Tuning a nanobody against a streptococcal leucine rich protein

The target is the leucine rich protein from Streptococcus sp. DD13.

Target sequence: MESDLQAVFQEEQALLTSFQETSGTGQFVSYPNLLLWGVTNGASFPLIRRFLKTEILVNDEMSAIVETLWGNEGNMVKTAQDLYLHRNTLQYKLDKFYQRSGLNLKHLDDLALSYLLLLEK

Starting nanobody: DVQLVESGGGLVHPGGSLRLSCAASGRTDDLKGMGWFRQAPGKDREFVAAISLRTGKPYYADSVQGRFTISRDNDKNSVYLQMNSLKPEDTAVYYCAAALRFSGYRRADKYDYWGRGTQVTVSS

This is the structural model for those sequences.
Amino acid sequence: MESDLQAVFQEEQALLTSFQETSGTGQFVSYPNLLLWGVTNGASFPLIRRFLKTEILVNDEMSAIVETLWGNEGNMVKTAQDLYLHRNTLQYKLDKFYQRSGLNLKHLDDLALSYLLLLEK
Amino acid sequence: DVQLVESGGGLVHPGGSLRLSCAASGRTDDLKGMGWFRQAPGKDREFVAAISLRTGKPYYADSVQGRFTISRDNDKNSVYLQMNSLKPEDTAVYYCAAALRFSGYRRADKYDYWGRGTQVTVSS
Repeated sequence: MESDLQAVFQEEQALLTSFQETSGTGQFVSYPNLLLWGVTNGASFPLIRRFLKTEILVNDEMSAIVETLWGNEGNMVKTAQDLYLHRNTLQYKLDKFYQRSGLNLKHLDDLALSYLLLLEK
Repeated sequence: DVQLVESGGGLVHPGGSLRLSCAASGRTDDLKGMGWFRQAPGKDREFVAAISLRTGKPYYADSVQGRFTISRDNDKNSVYLQMNSLKPEDTAVYYCAAALRFSGYRRADKYDYWGRGTQVTVSS
């Protein structure tokens, strides 16, 4: 746990450094955007990648939420209806996912990242 | 358009197995999901299993979880339903369905194309 946090921090720093070398110094980037850049540029962040995929793939409910939200173009009301959930229940599940993963699926970048991780084998 | 043809139905004893196939033809490039629904006489059509054609992730009704496996052949736009440990309550006409959006995998009204069905009968 404690050594894992240090390794994750090292991955984040390495990823940020690579982004800055490619995109120019002083650029501000959000964490989900940095991860998206990393995925699309073939950057290595295996601990973060494995952690996020575990949060999405091992739980069939979360995978269903990500896929359904993607299929509904981010529409929360339609997504709740399609999953036979009350909208407040869907919001609660998204809040818990945010607490665990740092990804807010109501934001396009975070949803896109989550969906891309589902596409990976 | 898209046409779906089911095969593999039949009569089997309780505890037996069957494998259903669904071949999709026509303009299949736009399909995002495929699935299986079933309908017993006098009952509403119910969800059995679905697979996302983009992610490959399968989804199952609670009543078949652990007994049925949905899979796809990416090269042939075919979807399969392996049905193990069959019970008399699995007796139904099984329909293949395909969707242009994978946005409500358990909902029949979210599927755009349907096959004609194949009968599965589980009886001693």

All structures and outcomes here were computed, not measured by experiment.

The first design made the change Y59D in the nanobody's CDR2 (numbering is sequential along each chain). Tyr59 lay against the target's Ser63, Ala64 and Glu67, hydrogen bonding to Glu67 and the Ser63 backbone. The change made for a far worse predicted binder, with no reliable placement on the target. Aspartate probably gave up the ring's packing while bringing negative charge near Glu67.

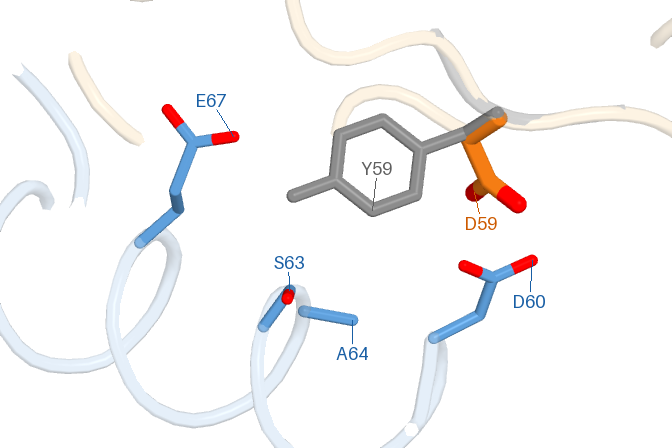
Y59D overlaid on the starting pose, with the old side chain gray, the new one orange, and target Asp60, Ser63, Ala64 and Glu67 blue. Dashes in these pictures mark polar contacts in a single prediction; the text goes by what most predictions agree on, which may be fewer bonds.

Next came G104L in CDR3, where Gly104 only grazed the target's Asp82. In predicted binding, this was a large step backward from the baseline, still the starting nanobody. No convincing complex emerged, perhaps because the loop needed glycine's small size or flexibility.

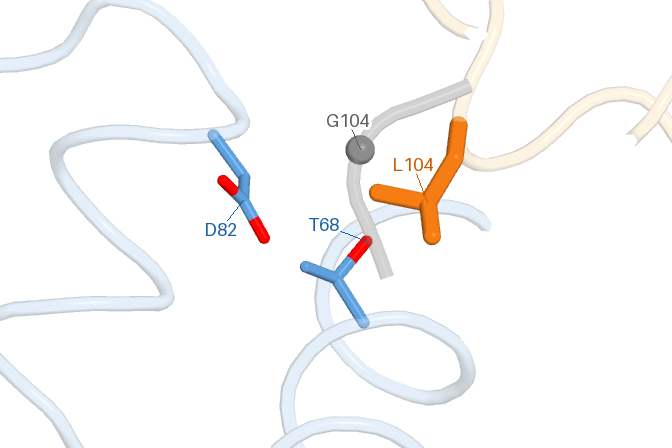
G104L beside target Thr68 and Asp82.

S103D changed a CDR3 serine that rested on the target's Gly71. The variant lost heavily on predicted affinity, and its position was uncertain. A negative charge may have been unwelcome so near the target's Asp82.

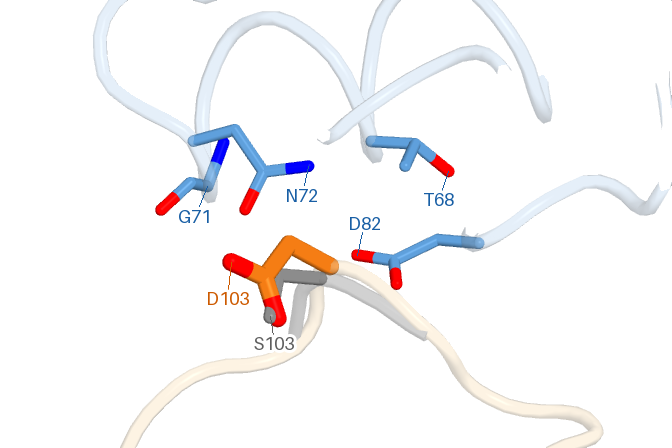
S103D overlaid on the starting pose, with target Thr68, Gly71, Asn72 and Asp82.

R107F replaced a CDR3 arginine that packed against the target's Asp82 and Tyr84. It made for a worse predicted binder, again without a dependable pose. A ring could in principle pack on tyrosine, but would not complement the aspartate's charge.

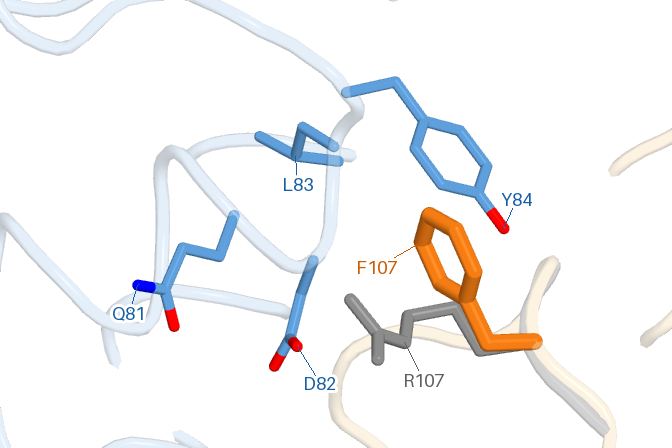
R107F overlaid on the starting pose, with target Gln81, Asp82, Leu83 and Tyr84.

S103Y returned to the serine over the target's Gly71. Computed binding fell far below the baseline, and the nanobody found no clear seat. Tyrosine was probably too bulky for a spot so close to the target's helix.

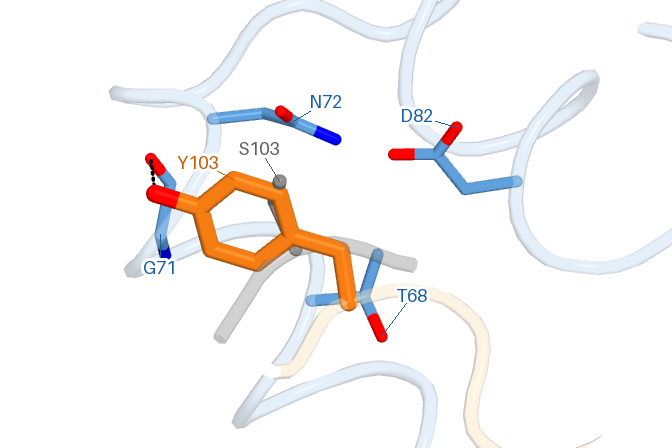
S103Y near target Thr68, Gly71, Asn72 and Asp82.

R54N altered a CDR2 arginine that just brushed the target's Tyr115 and Leu119. The variant won on predicted affinity and became the baseline. Asn54 hydrogen bonded to Tyr115, suggesting that a short, neutral amide suited this fairly hydrophobic patch better than a long, charged chain.

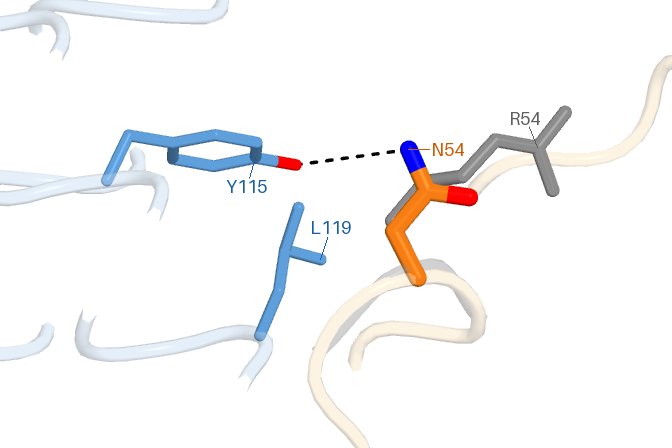
R54N beside target Tyr115 and Leu119.

S103T added a methyl group to the serine facing the target's Gly71. This made for a better predicted binder and was carried forward with R54N. Thr103 packed on both Gly71 and Asn72, although the nanobody's Lys57 stopped packing on target Asp60. Threonine likely filled a little spare room without tyrosine's bulk or aspartate's charge.

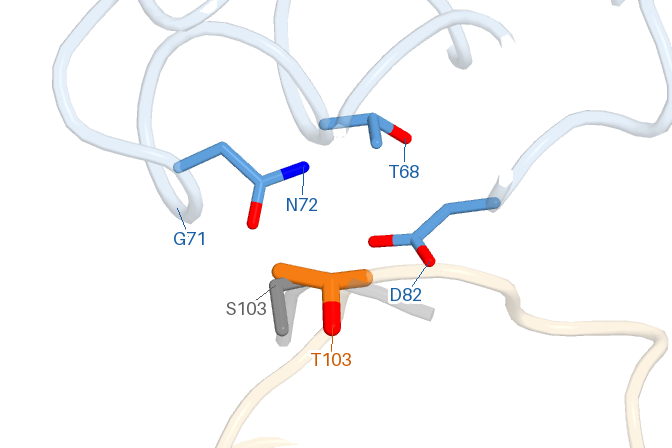
S103T with target Thr68, Gly71, Asn72 and Asp82.

K57P changed the CDR2 lysine that packed on the target's Leu57 and Ser63 and formed a salt bridge with Asp60. In modelled binding it was a major step back. Pro57 touched only Ser63, and the nanobody's Tyr59 lost both its packing and its hydrogen bond with Glu67. Proline's short reach and rigid backbone may have unsettled that stretch of the loop.

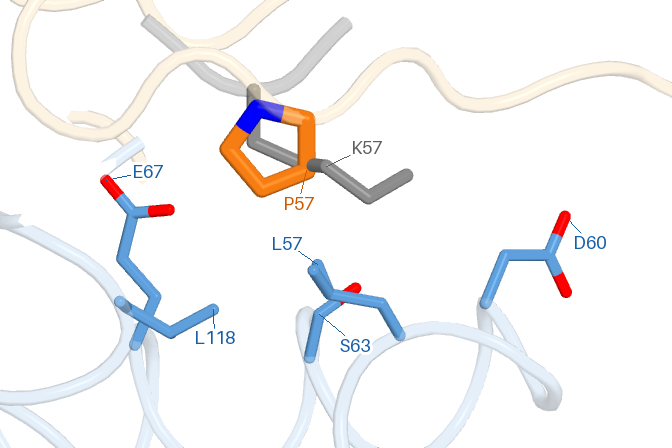
K57P with target Leu57, Asp60, Ser63, Glu67 and Leu118.

The next design paired R101H with R107M in CDR3. In the baseline, Arg101 hydrogen bonded to the target's Gly71 backbone, while Arg107 bonded to the Gln81 backbone, packed on Asp82 and Tyr84, and made a salt bridge with Asp82. The pair lost badly on predicted affinity. His101 held no lasting contact, Met107 kept only the packing, and the nanobody's Lys57 shifted its packing from target Leu57 to Asp60. Losing polar contacts and positive charge plausibly hurt, though neither change was tested alone.

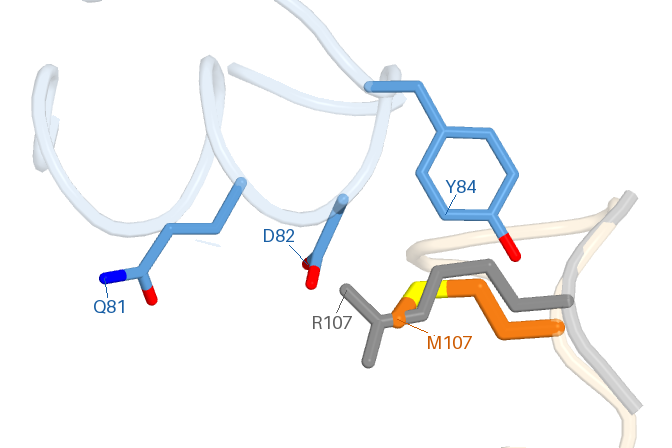
R107M with target Gln81, Asp82 and Tyr84.

R101I and F102L together changed the arginine bonded to the target's Gly71 backbone and the neighboring CDR3 phenylalanine, which lay on Glu67. They made for a much worse predicted binder that could not be placed with confidence. Isoleucine has no side-chain hydrogen bond donor and leucine lacks the broad ring, so either could have been responsible.

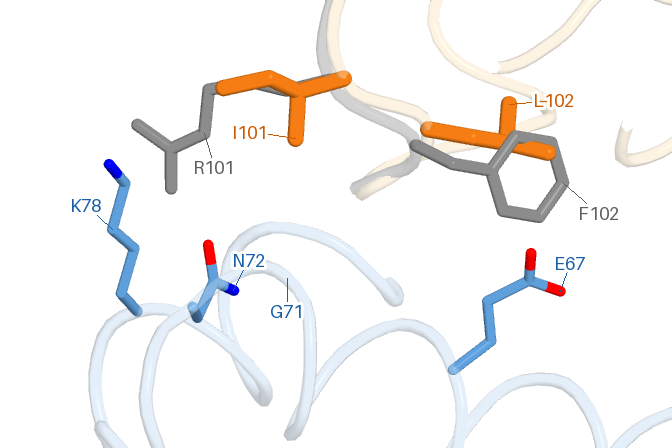
R101I and F102L near target Glu67, Gly71, Asn72 and Lys78.

Y59F removed the hydroxyl from Tyr59, which in this baseline packed on the target's Asp60, Ser63, Ala64 and Glu67 and hydrogen bonded to Ser63 and Glu67. Predicted binding took a step backward. Phe59 retained only the packing on Ser63 and Ala64, while the nanobody's Lys57 regained packing on Asp60. Taken with Y59D, this suggested that both ring and hydroxyl mattered.

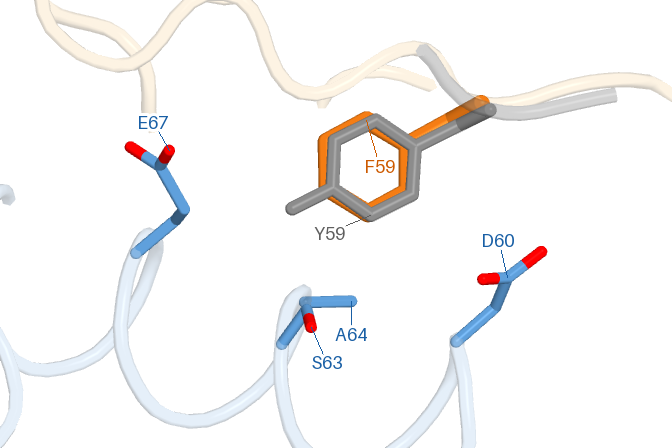
Y59F with target Asp60, Ser63, Ala64 and Glu67.

T103S and Y105L restored serine at the site over the target's Gly71 and Asn72 and replaced a CDR3 tyrosine that packed on Ala64 and Leu83. The variant lost by a wide margin on computed affinity and had no trustworthy pose. Serine had been tolerated earlier, which cast suspicion on the missing tyrosine without isolating its effect.

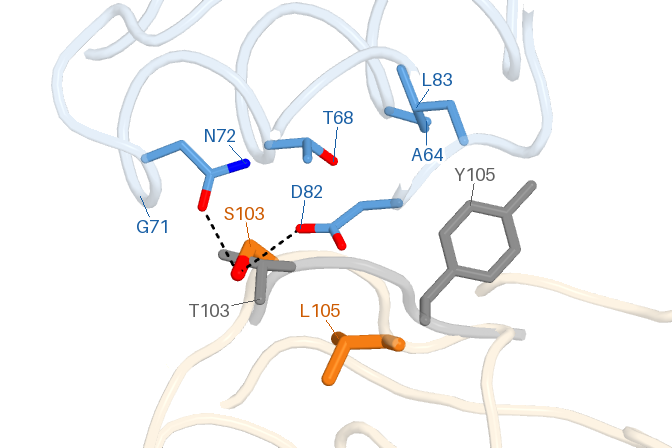
T103S and Y105L with target Ala64, Thr68, Gly71, Asn72, Asp82 and Leu83.

K57L and R101K came together. Lys57 had touched the target's Leu57 and Ser63 and paired with Asp60, and Arg101 had bonded to the Gly71 backbone. The combination made for a better predicted binder and became the baseline. The nanobody's new Leu57 packed on the target's Leu57 and Leu118, while Lys101 only skimmed Gly71. Hydrophobic packing may have outweighed the lost salt bridge and hydrogen bond, but the gain could not be assigned to either change.

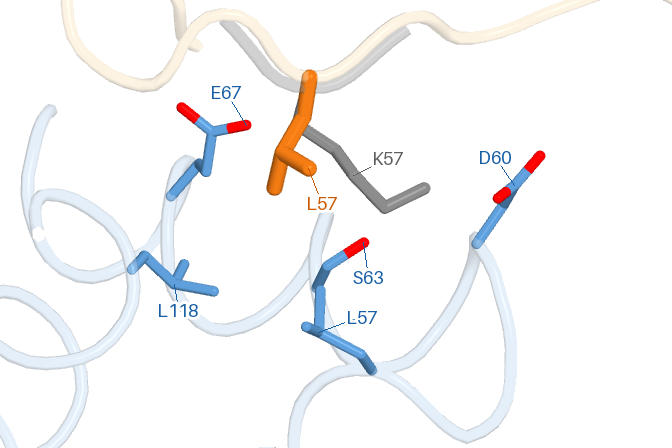
K57L with target Leu57, Asp60, Ser63, Glu67 and Leu118.

L57F enlarged the nanobody's leucine that sat against target Leu57 and Leu118. In predicted binding, it was a long step backward. Phe57 touched Leu57, Asp60 and Ser63 but no longer Leu118, and the nanobody's Tyr59 lost a hydrogen bond to Ser63. As with proline, shape seemed to matter more than simply being hydrophobic.

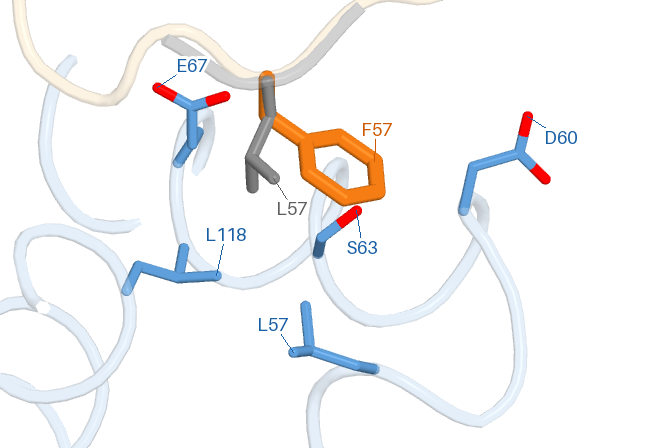
L57F with target Leu57, Asp60, Ser63, Glu67 and Leu118.

F102K was combined with R107M. Phe102 had rested on the target's Glu67, and Arg107 had bonded to the Gln81 backbone and packed on Asp82 and Tyr84. The variant lost heavily on predicted affinity, with no settled binding mode. Lysine might have paired with Glu67, but losing the ring, the arginine or both apparently cost more.

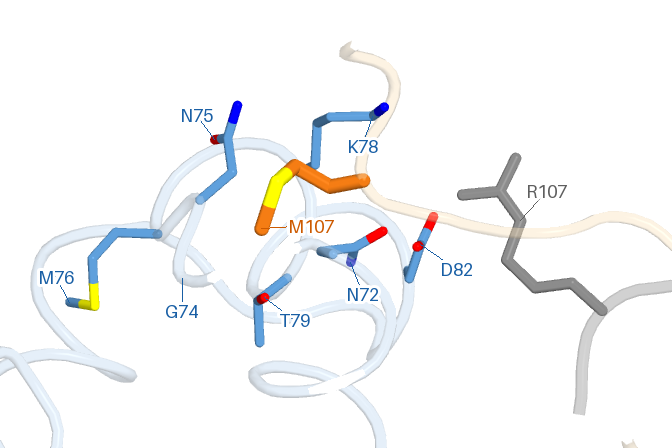
R107M overlaid on the baseline pose, with target Asn72, Gly74, Asn75, Met76, Lys78, Thr79 and Asp82.

The best design overall carried R54N, K57L, R101K and S103T. It was predicted to bind far better than the starting nanobody, with a confidently modelled interface.

Final nanobody: DVQLVESGGGLVHPGGSLRLSCAASGRTDDLKGMGWFRQAPGKDREFVAAISLNTGLPYYADSVQGRFTISRDNDKNSVYLQMNSLKPEDTAVYYCAAALKFTGYRRADKYDYWGRGTQVTVSS

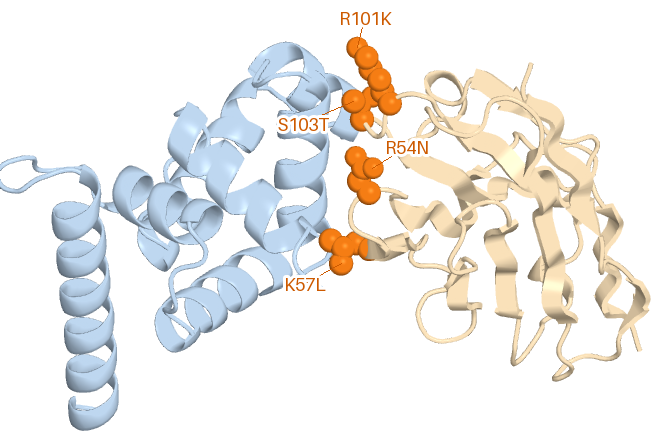
The final complex, with the target pale blue, the nanobody pale orange, and side chains that differ from the start as orange spheres.

On this largely helical site, the predictions favor surrounding the target's Glu67 with hydrogen bonds from the nanobody's Ser52, Thr55 and Tyr59, with Phe102 packed alongside. Position 59 appears to need tyrosine's ring and hydroxyl. Nearby, they favor a short amide at 54 for target Tyr115 and leucine at 57 for target Leu57 and Leu118.

In CDR3, they favor threonine at 103, whose side chain met target Gly71 and Asn72 and whose backbone bonded to Thr68, followed by glycine at 104. Tyr105 covered target Ala64 and Leu83. Positive side chains suited the target's Gln81 to Tyr84 stretch, where Arg106 and Arg107 bonded to the backbone and packed on Tyr84, and Lys110 paired with Asp82.

The predictions argue against aspartate at nanobody positions 59 and 103, bulk at 103 or 104, proline or phenylalanine at 57, and hydrophobic replacements for Arg107. Keeping a positive charge at 101 and the rings at 102 and 105 also looks prudent, though those positions were only changed alongside others.